Designing a nanobody against a plasmid stabilization protein

The target is a plasmid stabilization protein from Planctomycetota, possibly a single domain of it.

Target sequence: MIRIHPGAHAESAEAHLHYLAENAETAERFLNAVIDGYATAAASPLRWPQDEDGFRRYKLPDFPYLIFYEVLPDGIHVFAVAHGARKPGYWHDRAGL

Starting nanobody, numbered sequentially along the chain: QVQLVESGGGLVQAGGSLRLSCAVSGRTSSNDNIGWFRQAPGKEREFVAGISQPFGFQYVADSAKGRFTISRDNAKNSVYLQMDSLKPEDTALYYCAAGFPRREDGDREISPTGYWGQGTQVTVSS

Computed backbone of the complex, before any changes:
């Protein structure tokens, strides 16, 4: 099971809009990378680096974006699709912290 | 149900200006992008300009930068495309779109399409 916080959805949607303005093919590749990234994180939820607060991150191949998520008994809960230059932990409010 | 109604298209000479309007009615997510796409005869539909939600950042395709401006009027629930310095290659059917890319609930799939209007024709004569 993959749960996506509305804030993470908004972030991936805005990033897609950014790439659409530059190149439609790159925008499509970005959407696919996000979809594949969700699946990759969910398939091996404990494989990817963990921060001090117990959240995990998965870096999208070929894009400067990270998927931040928590591990659930039956899947993952994604809280952010964040550009790598953003302040660490800006999305913690979404997780009730 | 979301409805999008475009207006403001027409015939204009090269170098001229038009302003397209998109009236949005019905329920949309506060996280939905809204913007404009166009399709010329024999070509695929292409992005023109968009506004992100909820923060309202504006994005304009390279082919239209410096000539087209997108804006939003939240009180009228409307989005506008100001088109200046029009060229014959801008001739197309212009569509307002909202909710792109579409998010399927509980699914790994993200659809690149959302809600679309019927389109308004812009014809630029040389």
């Amino acid at each position: 099971m993959i749960r996506i916080h509305p804030g993470a959805h908004a972030e991936s949607a805005e990033a897609h809009l950014h790439y659409l303005a530059e190149n439609a093919e790159t925008a499509e590749r970005f959407l696919n990378a996000v979809i594949d990234g969700y699946a990759t994180a969910a398939a091996s939820p404990l494989r990817w680096p963990q921060d001090e607060d117990g959240f995990r991150r998965y870096k999208l191949p070929d894009f400067p974006y990270l998927i931040f998520y928590e591990v659930l008994p039956d899947g993952i809960h994604v809280f952010a699709v964040a550009h790598g230059a953003r302040k660490p932990g800006y999305w913690h409010d979404r997780a009730g912290l | 149900q979301v409805q999008l109604v475009e207006s403001g298209g027409g015939l204009v000479q090269a170098g001229g200006s038009l302003r397209l309007s998109c009236a949005v009615s019905g329920r949309t997510s506060s996280n939905d992008n809204i913007g404009w796409f166009r399709q010329a005869p024999g070509k695929e539909r292409e992005f023109v300009a968009g506004i992100s939600q909820p923060f309202g950042f504006q994005y304009v395709a390279d082919s239209a930068k410096g000539r087209f401006t997108i804006s939003r009027d939240n009180a009228k629930n409307s989005v506008y495309l100001q088109m200046d310095s029009l060229k014959p290659e801008d001739t197309a059917l212009y569509y307002c779109a909202a909710g792109f890319p579409r998010r399927e609930d509980g699914d790994r799939e993200i659809s690149p399409t959302g809600y679309w209007g019927q389109g308004t024709q812009v014809t630029v004569s040389s």

All structures and binding effects described here come from computation, and none has been measured.

What happens when the starting design, our first template, receives P101H in CDR3? The variant scores far below it. The binder's Pro101 rests against target Ala13, His16 and Leu31, whereas with histidine no reliable complex is predicted. A compact, rigid ring probably suits this patch better than a larger, polar one.

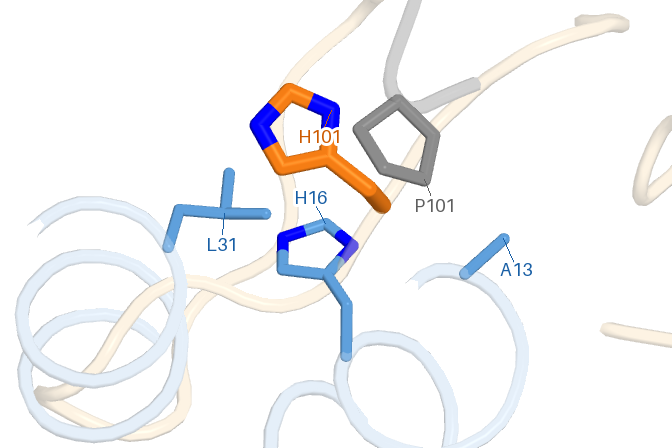
P101H overlaid on the template's pose near target Ala13, His16 and Leu31, with the old side chain gray, the new one orange and target residues blue. Only one of the repeated predictions is pictured each time, with dashes for its possible hydrogen bonds; only those that persist from model to model count as bonds in the text.

How about N33H in CDR1 with I110F in CDR3? Together they are predicted to impair binding severely. The binder's Asn33 hydrogen-bonds to the backbone of target Ala13 and touches Leu17, while its Ile110 has no consistent contact. The variant's placement is uncertain, and either bulkier side chain could be responsible.

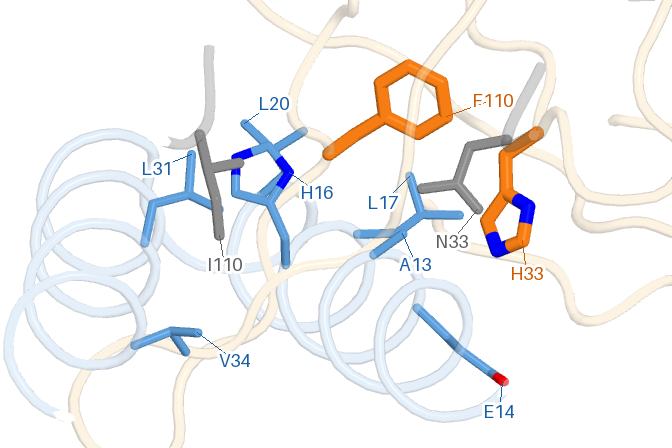
N33H and I110F overlaid on the template's pose, with target Ala13, Leu17, Leu31 and Val34.

What does S52Y do in CDR2? It comes out far behind in the prediction. The binder's Ser52 lies against target Glu14 and hydrogen-bonds to it, but the tyrosine variant finds no convincing pose. Tyrosine keeps a hydroxyl, so its size is the likelier problem.

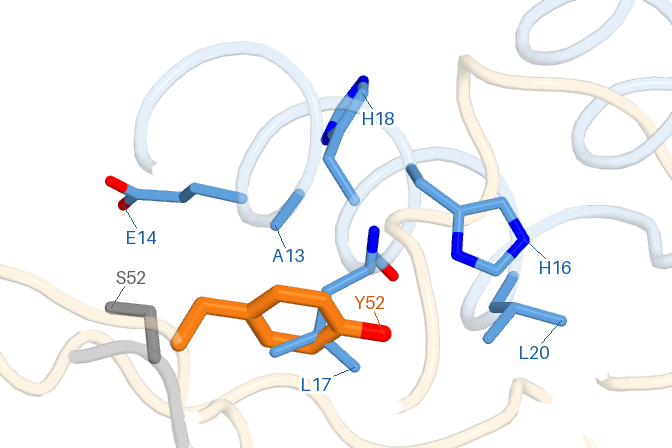
S52Y overlaid on the template's pose, near target Glu14, Leu17 and His18.

Where do three CDR3 mutations, F100Y, I110N and P112S, take us? The variant scores well below the template, by a large margin. Of the three original residues, only Phe100 has a steady contact, with target Leu17. Each mutation adds polarity, which may suit a greasy surface poorly, but there is no dependable model to check.

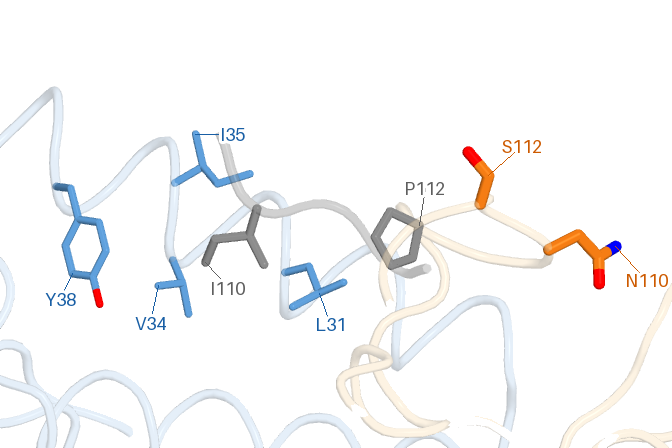
I110N and P112S overlaid on the template's pose, with target Leu31, Val34, Ile35 and Tyr38.

What about S52A in CDR2, with R103W and D105E in CDR3? This set is predicted to improve binding and becomes the template. Where the binder's Arg103 had no regular partner, Trp103 lies against target Ile2, Ile4 and Tyr38, a hydrophobic patch well suited to a broad aromatic ring. The binder's Ala52 still touches target Glu14 without the hydrogen bond, and Glu105 only grazes target Ile2. Elsewhere, the binder's Pro101 gains a backbone hydrogen bond to target His9, while Phe57 eases off Glu14. Tryptophan is a plausible source of the gain, though it is not tested alone.

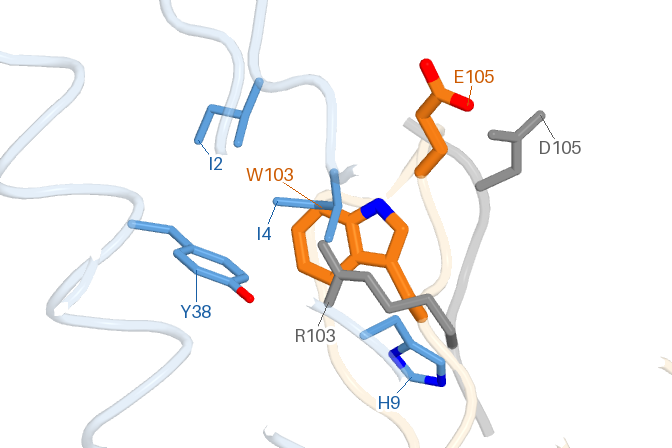
R103W and D105E beside target Ile2, Ile4, His9 and Tyr38.

How does this template respond to G50A in CDR2 and P101S in CDR3? Predicted binding is greatly impaired. The binder's Ala50 reaches target Leu17, which glycine only brushed. Its Ser101 hydrogen-bonds to target His16 but gives up proline's contacts with His9 and Leu31. The binder's Arg108 and Ile110 also lose the contacts they now have with target Ile2 and Val34, suggesting that proline helps hold the whole loop in shape.

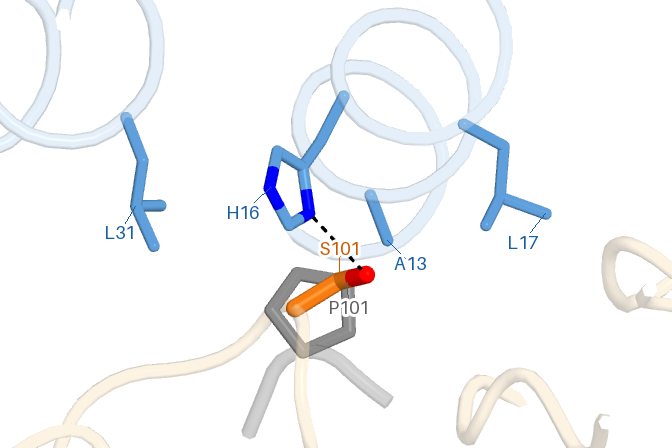
P101S with target Ala13, His16, Leu17 and Leu31.

And N31D in CDR1 with Y59M in CDR2? The pair scores far below the template. The binder's Asn31 hydrogen-bonds to the backbone of target Pro6 and touches Ala10, whereas aspartate, lacking the amide donor, barely reaches either. The binder's Met59 keeps tyrosine's contacts with target Leu17 and His18 and adds Ala21, but loses the hydrogen bond to Glu14. The binder's Phe57 returns to Glu14, apparently without making up for the two lost bonds.

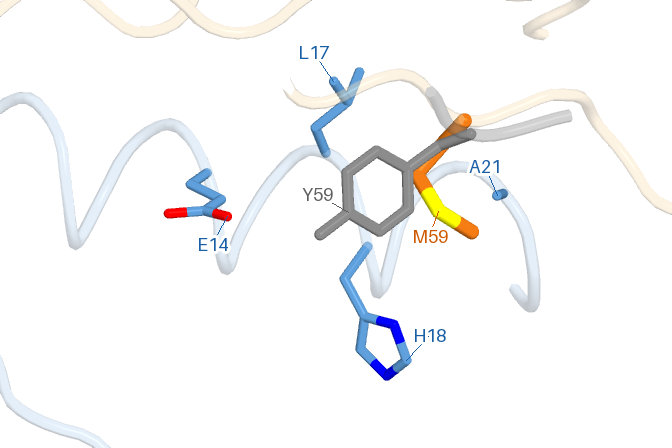
Y59M with target Glu14, Leu17, His18 and Ala21.

What follows from N31R and N33V in CDR1, together with R108V in CDR3? They fall far behind in the prediction, with no trustworthy pose. Both asparagines hydrogen-bond to the target's backbone, at Pro6 and Ala13, and the binder's Arg108 leans on target Ile2. Valine cannot replace such a bond and arginine has a very different reach, but the individual effects cannot be separated.

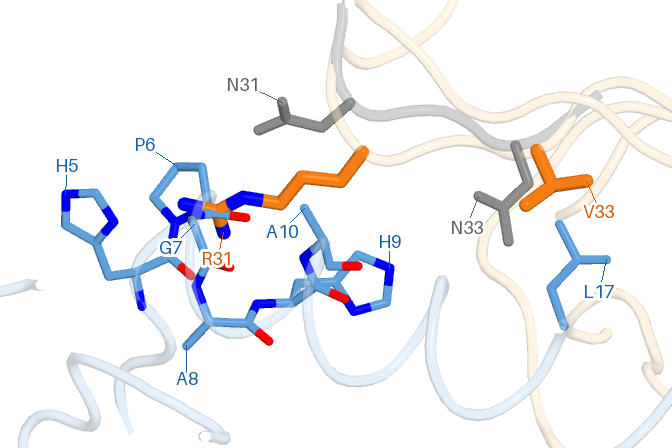
N31R and N33V overlaid on the template's pose, near target Pro6, His9, Ala10 and Leu17.

Does P112L, alone in CDR3, make a difference? It is predicted to impair binding. The binder's proline skims target Leu31, and leucine merely skims His16 instead. Farther away, the binder's Pro101 loses its bond to target His9 and Arg108 leaves target Ile2. A residue that hardly touches the target may thus matter by shaping its loop.

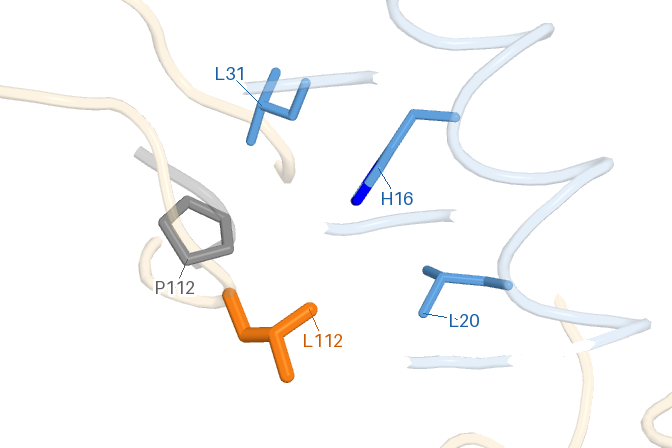
P112L near target His16, Leu20 and Leu31.

What if G50F in CDR2 accompanies I110S in CDR3? The variant scores far below the template and cannot be placed reliably. The binder's Gly50 sits just beside target Leu17, perhaps with no room for a ring. Its Ile110 now lies against target Leu31, Val34 and Ile35, a hydrophobic surface that small, polar serine would cover poorly.

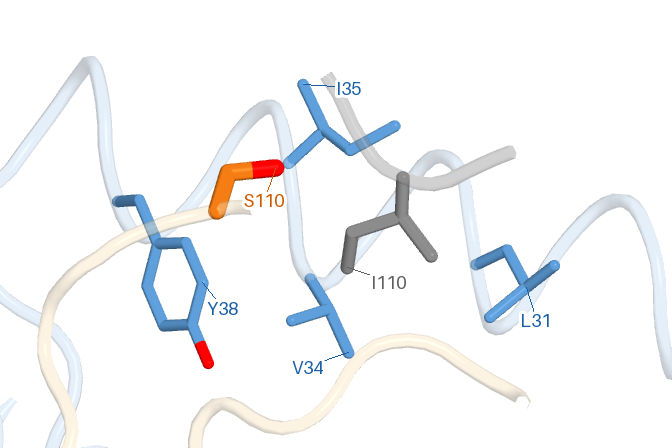
I110S overlaid on the template's pose, with target Leu31, Val34, Ile35 and Tyr38.

How does P101H fare in the current template? It comes out far behind in the prediction again. This time the binder's His101 is seen keeping proline's contacts with target Ala13, His16 and Leu31 and adding a hydrogen bond to Ser12, while its Phe57 and Phe100 gain contacts with target Glu14 and Leu20. Yet the bond to target His9 disappears, as do the contacts of binder Arg108 with Ile2 and binder Ile110 with Val34. New contacts seem not to repay a disturbed loop.

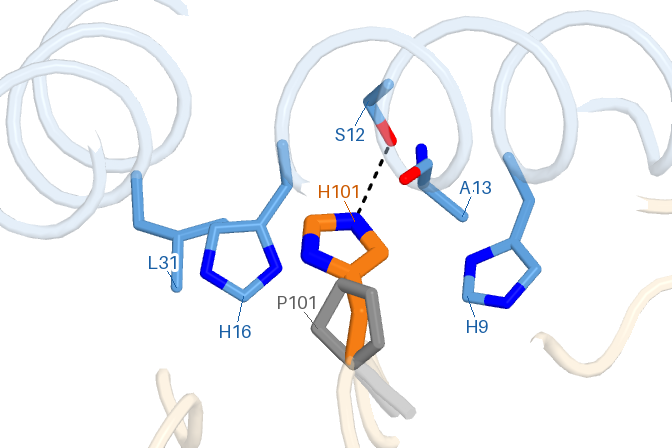
P101H among target His9, Ser12, Ala13, His16 and Leu31.

What comes of N31L in CDR1 with E109V and I110V in CDR3? They are predicted to impair binding greatly, leaving the pose uncertain. Leucine cannot reproduce the bond from the binder's Asn31 to target Pro6, and valine offers less surface than Ile110 to target Leu31, Val34 and Ile35. The binder's Glu109 only grazes target Ile35, so its part is unclear.

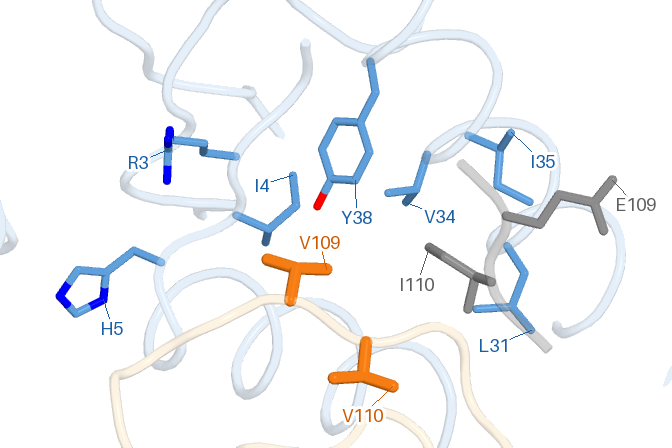
I110V and E109V overlaid on the template's pose, near target Leu31, Val34, Ile35 and Tyr38.

How do G50I and Y59A, both in CDR2, compare? They score far below the template, without a credible complex. Isoleucine adds bulk where the binder's Gly50 just meets target Leu17. Alanine removes both the hydroxyl that bonds to target Glu14 and the ring that covers Leu17 and His18. Either mutation could explain the drop.

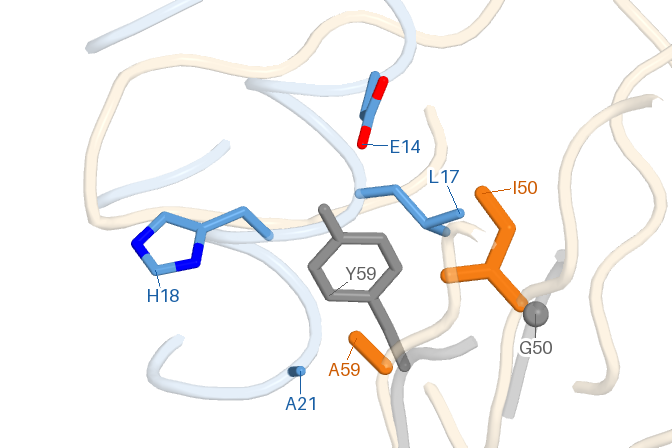
Y59A and G50I overlaid on the template's pose, with target Glu14, Leu17, His18 and Ala21.

What about the nearly size-neutral N33D in CDR1? It finishes far behind in the prediction, and no firm pose emerges. The binder's Asn33 presumably donates its hydrogen bond to the backbone carbonyl of target Ala13. Aspartate cannot do that, and it also brings negative charge near target Glu14.

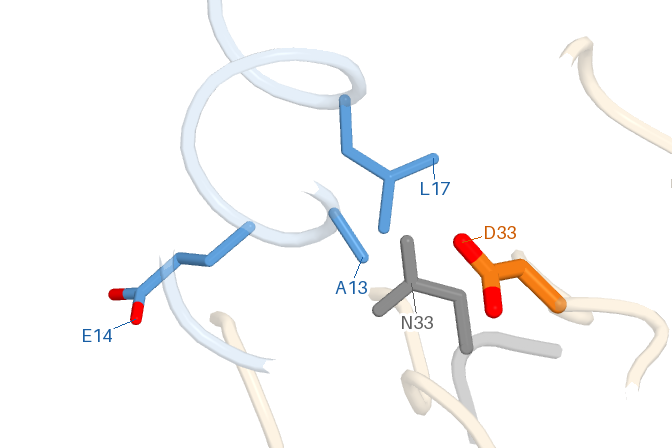
N33D beside target Ala13, Glu14 and Leu17.

Where do F57R in CDR2 and I110L in CDR3 leave us? This variant scores above the template and replaces it. The binder's Phe57 hardly reaches target Glu14, whereas Arg57 forms a salt bridge with it. The binder's Leu110 keeps isoleucine's contacts with target Leu31 and Val34, though not Ile35. The charge pairing is an appealing explanation, but the two mutations arrive together.

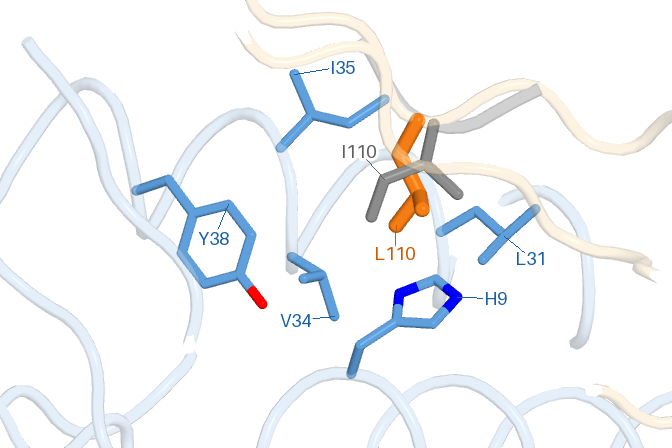
I110L with target Leu31, Val34, Ile35 and Tyr38.

What is the effect of I51V in CDR2 with F100P in CDR3? Binding is predicted to be heavily impaired. Binder position 51 brushes target Leu17 either way, but Pro100 abandons phenylalanine's contact with Leu17 for Ala13 and Leu31. The neighboring Pro101 loses target His9 and His16, and the framework's Asp62 loses a backbone hydrogen bond to target Ala21. Two consecutive prolines may force the loop into another shape.

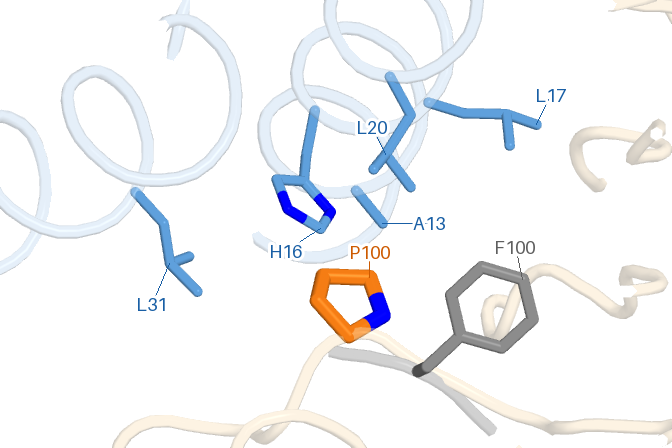
F100P with target Ala13, His16, Leu17, Leu20 and Leu31.

And G99I, P101L and D107E, all in CDR3? The trio scores far below the template. Binder positions 99 and 107 make no steady contact before or after. The binder's Leu101 touches target Ser12, Ala13 and Leu31 but loses proline's hold on His9 and His16. Also gone are the binder's Asn33 packing on target Ala13, Phe100 on Leu17, and the Asp62 bond to Ala21. Hydrophobicity alone seems no substitute for proline, although Ile99 may also distort the loop.

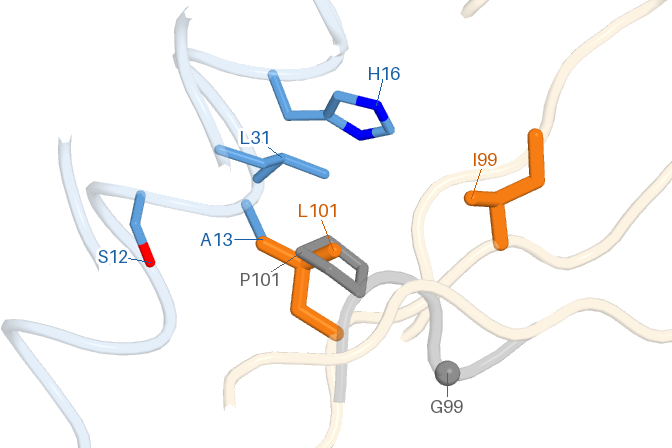
P101L and G99I near target Ser12, Ala13, His16 and Leu31.

What does S29F do in CDR1? It comes out ahead in the prediction and becomes the template. Neither serine nor phenylalanine has a steady contact with the target. The binder's Arg57 now nestles against target Glu14 as well as pairing with its charge, but the contacts do not really explain the gain.

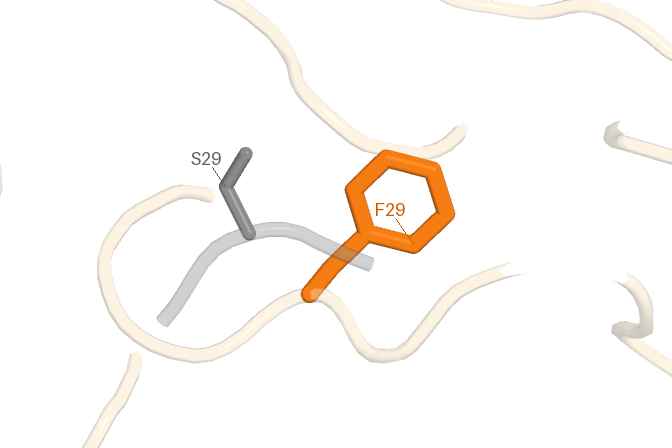
S29F, with no target residue close enough to be drawn.

This template is the best design overall, carrying S29F, S52A, F57R, R103W, D105E and I110L. It scores far above the starting design, and its interface is confidently predicted.

Final sequence: QVQLVESGGGLVQAGGSLRLSCAVSGRTFSNDNIGWFRQAPGKEREFVAGIAQPFGRQYVADSAKGRFTISRDNAKNSVYLQMDSLKPEDTALYYCAAGFPRWEEGDRELSPTGYWGQGTQVTVSS

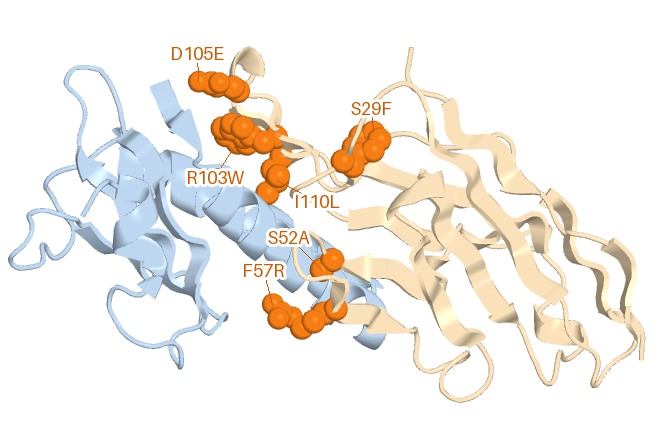
The final complex, with the target pale blue, the binder pale orange and side chains that differ from the start as orange spheres.

What, then, does this target want from a binder? The predictions favor hydrophobic cover from CDR3, with a large aromatic, Trp103, on target Ile2, Ile4 and Tyr38, and leucine or isoleucine at binder position 110 on target Leu31, Val34 and Ile35. They favor rigid Pro101 against target His9, Ala13 and Leu31, apparently supported by Pro112. Target Leu17 is surrounded by the binder's aromatic Phe47, Tyr59 and Phe100. Target Glu14 takes a positive charge from Arg57 and a hydrogen bond from Tyr59, while the binder's Asn33 supplies a neutral amide to the backbone of target Ala13.

The predictions argue most directly against histidine at binder position 101, aspartate at 33, tyrosine's bulk at 52 and leucine at 112. Enlarging Gly50, replacing Asn31, Tyr59 or Phe100, and making position 110 polar also look unfavorable, though those changes appear only alongside other mutations.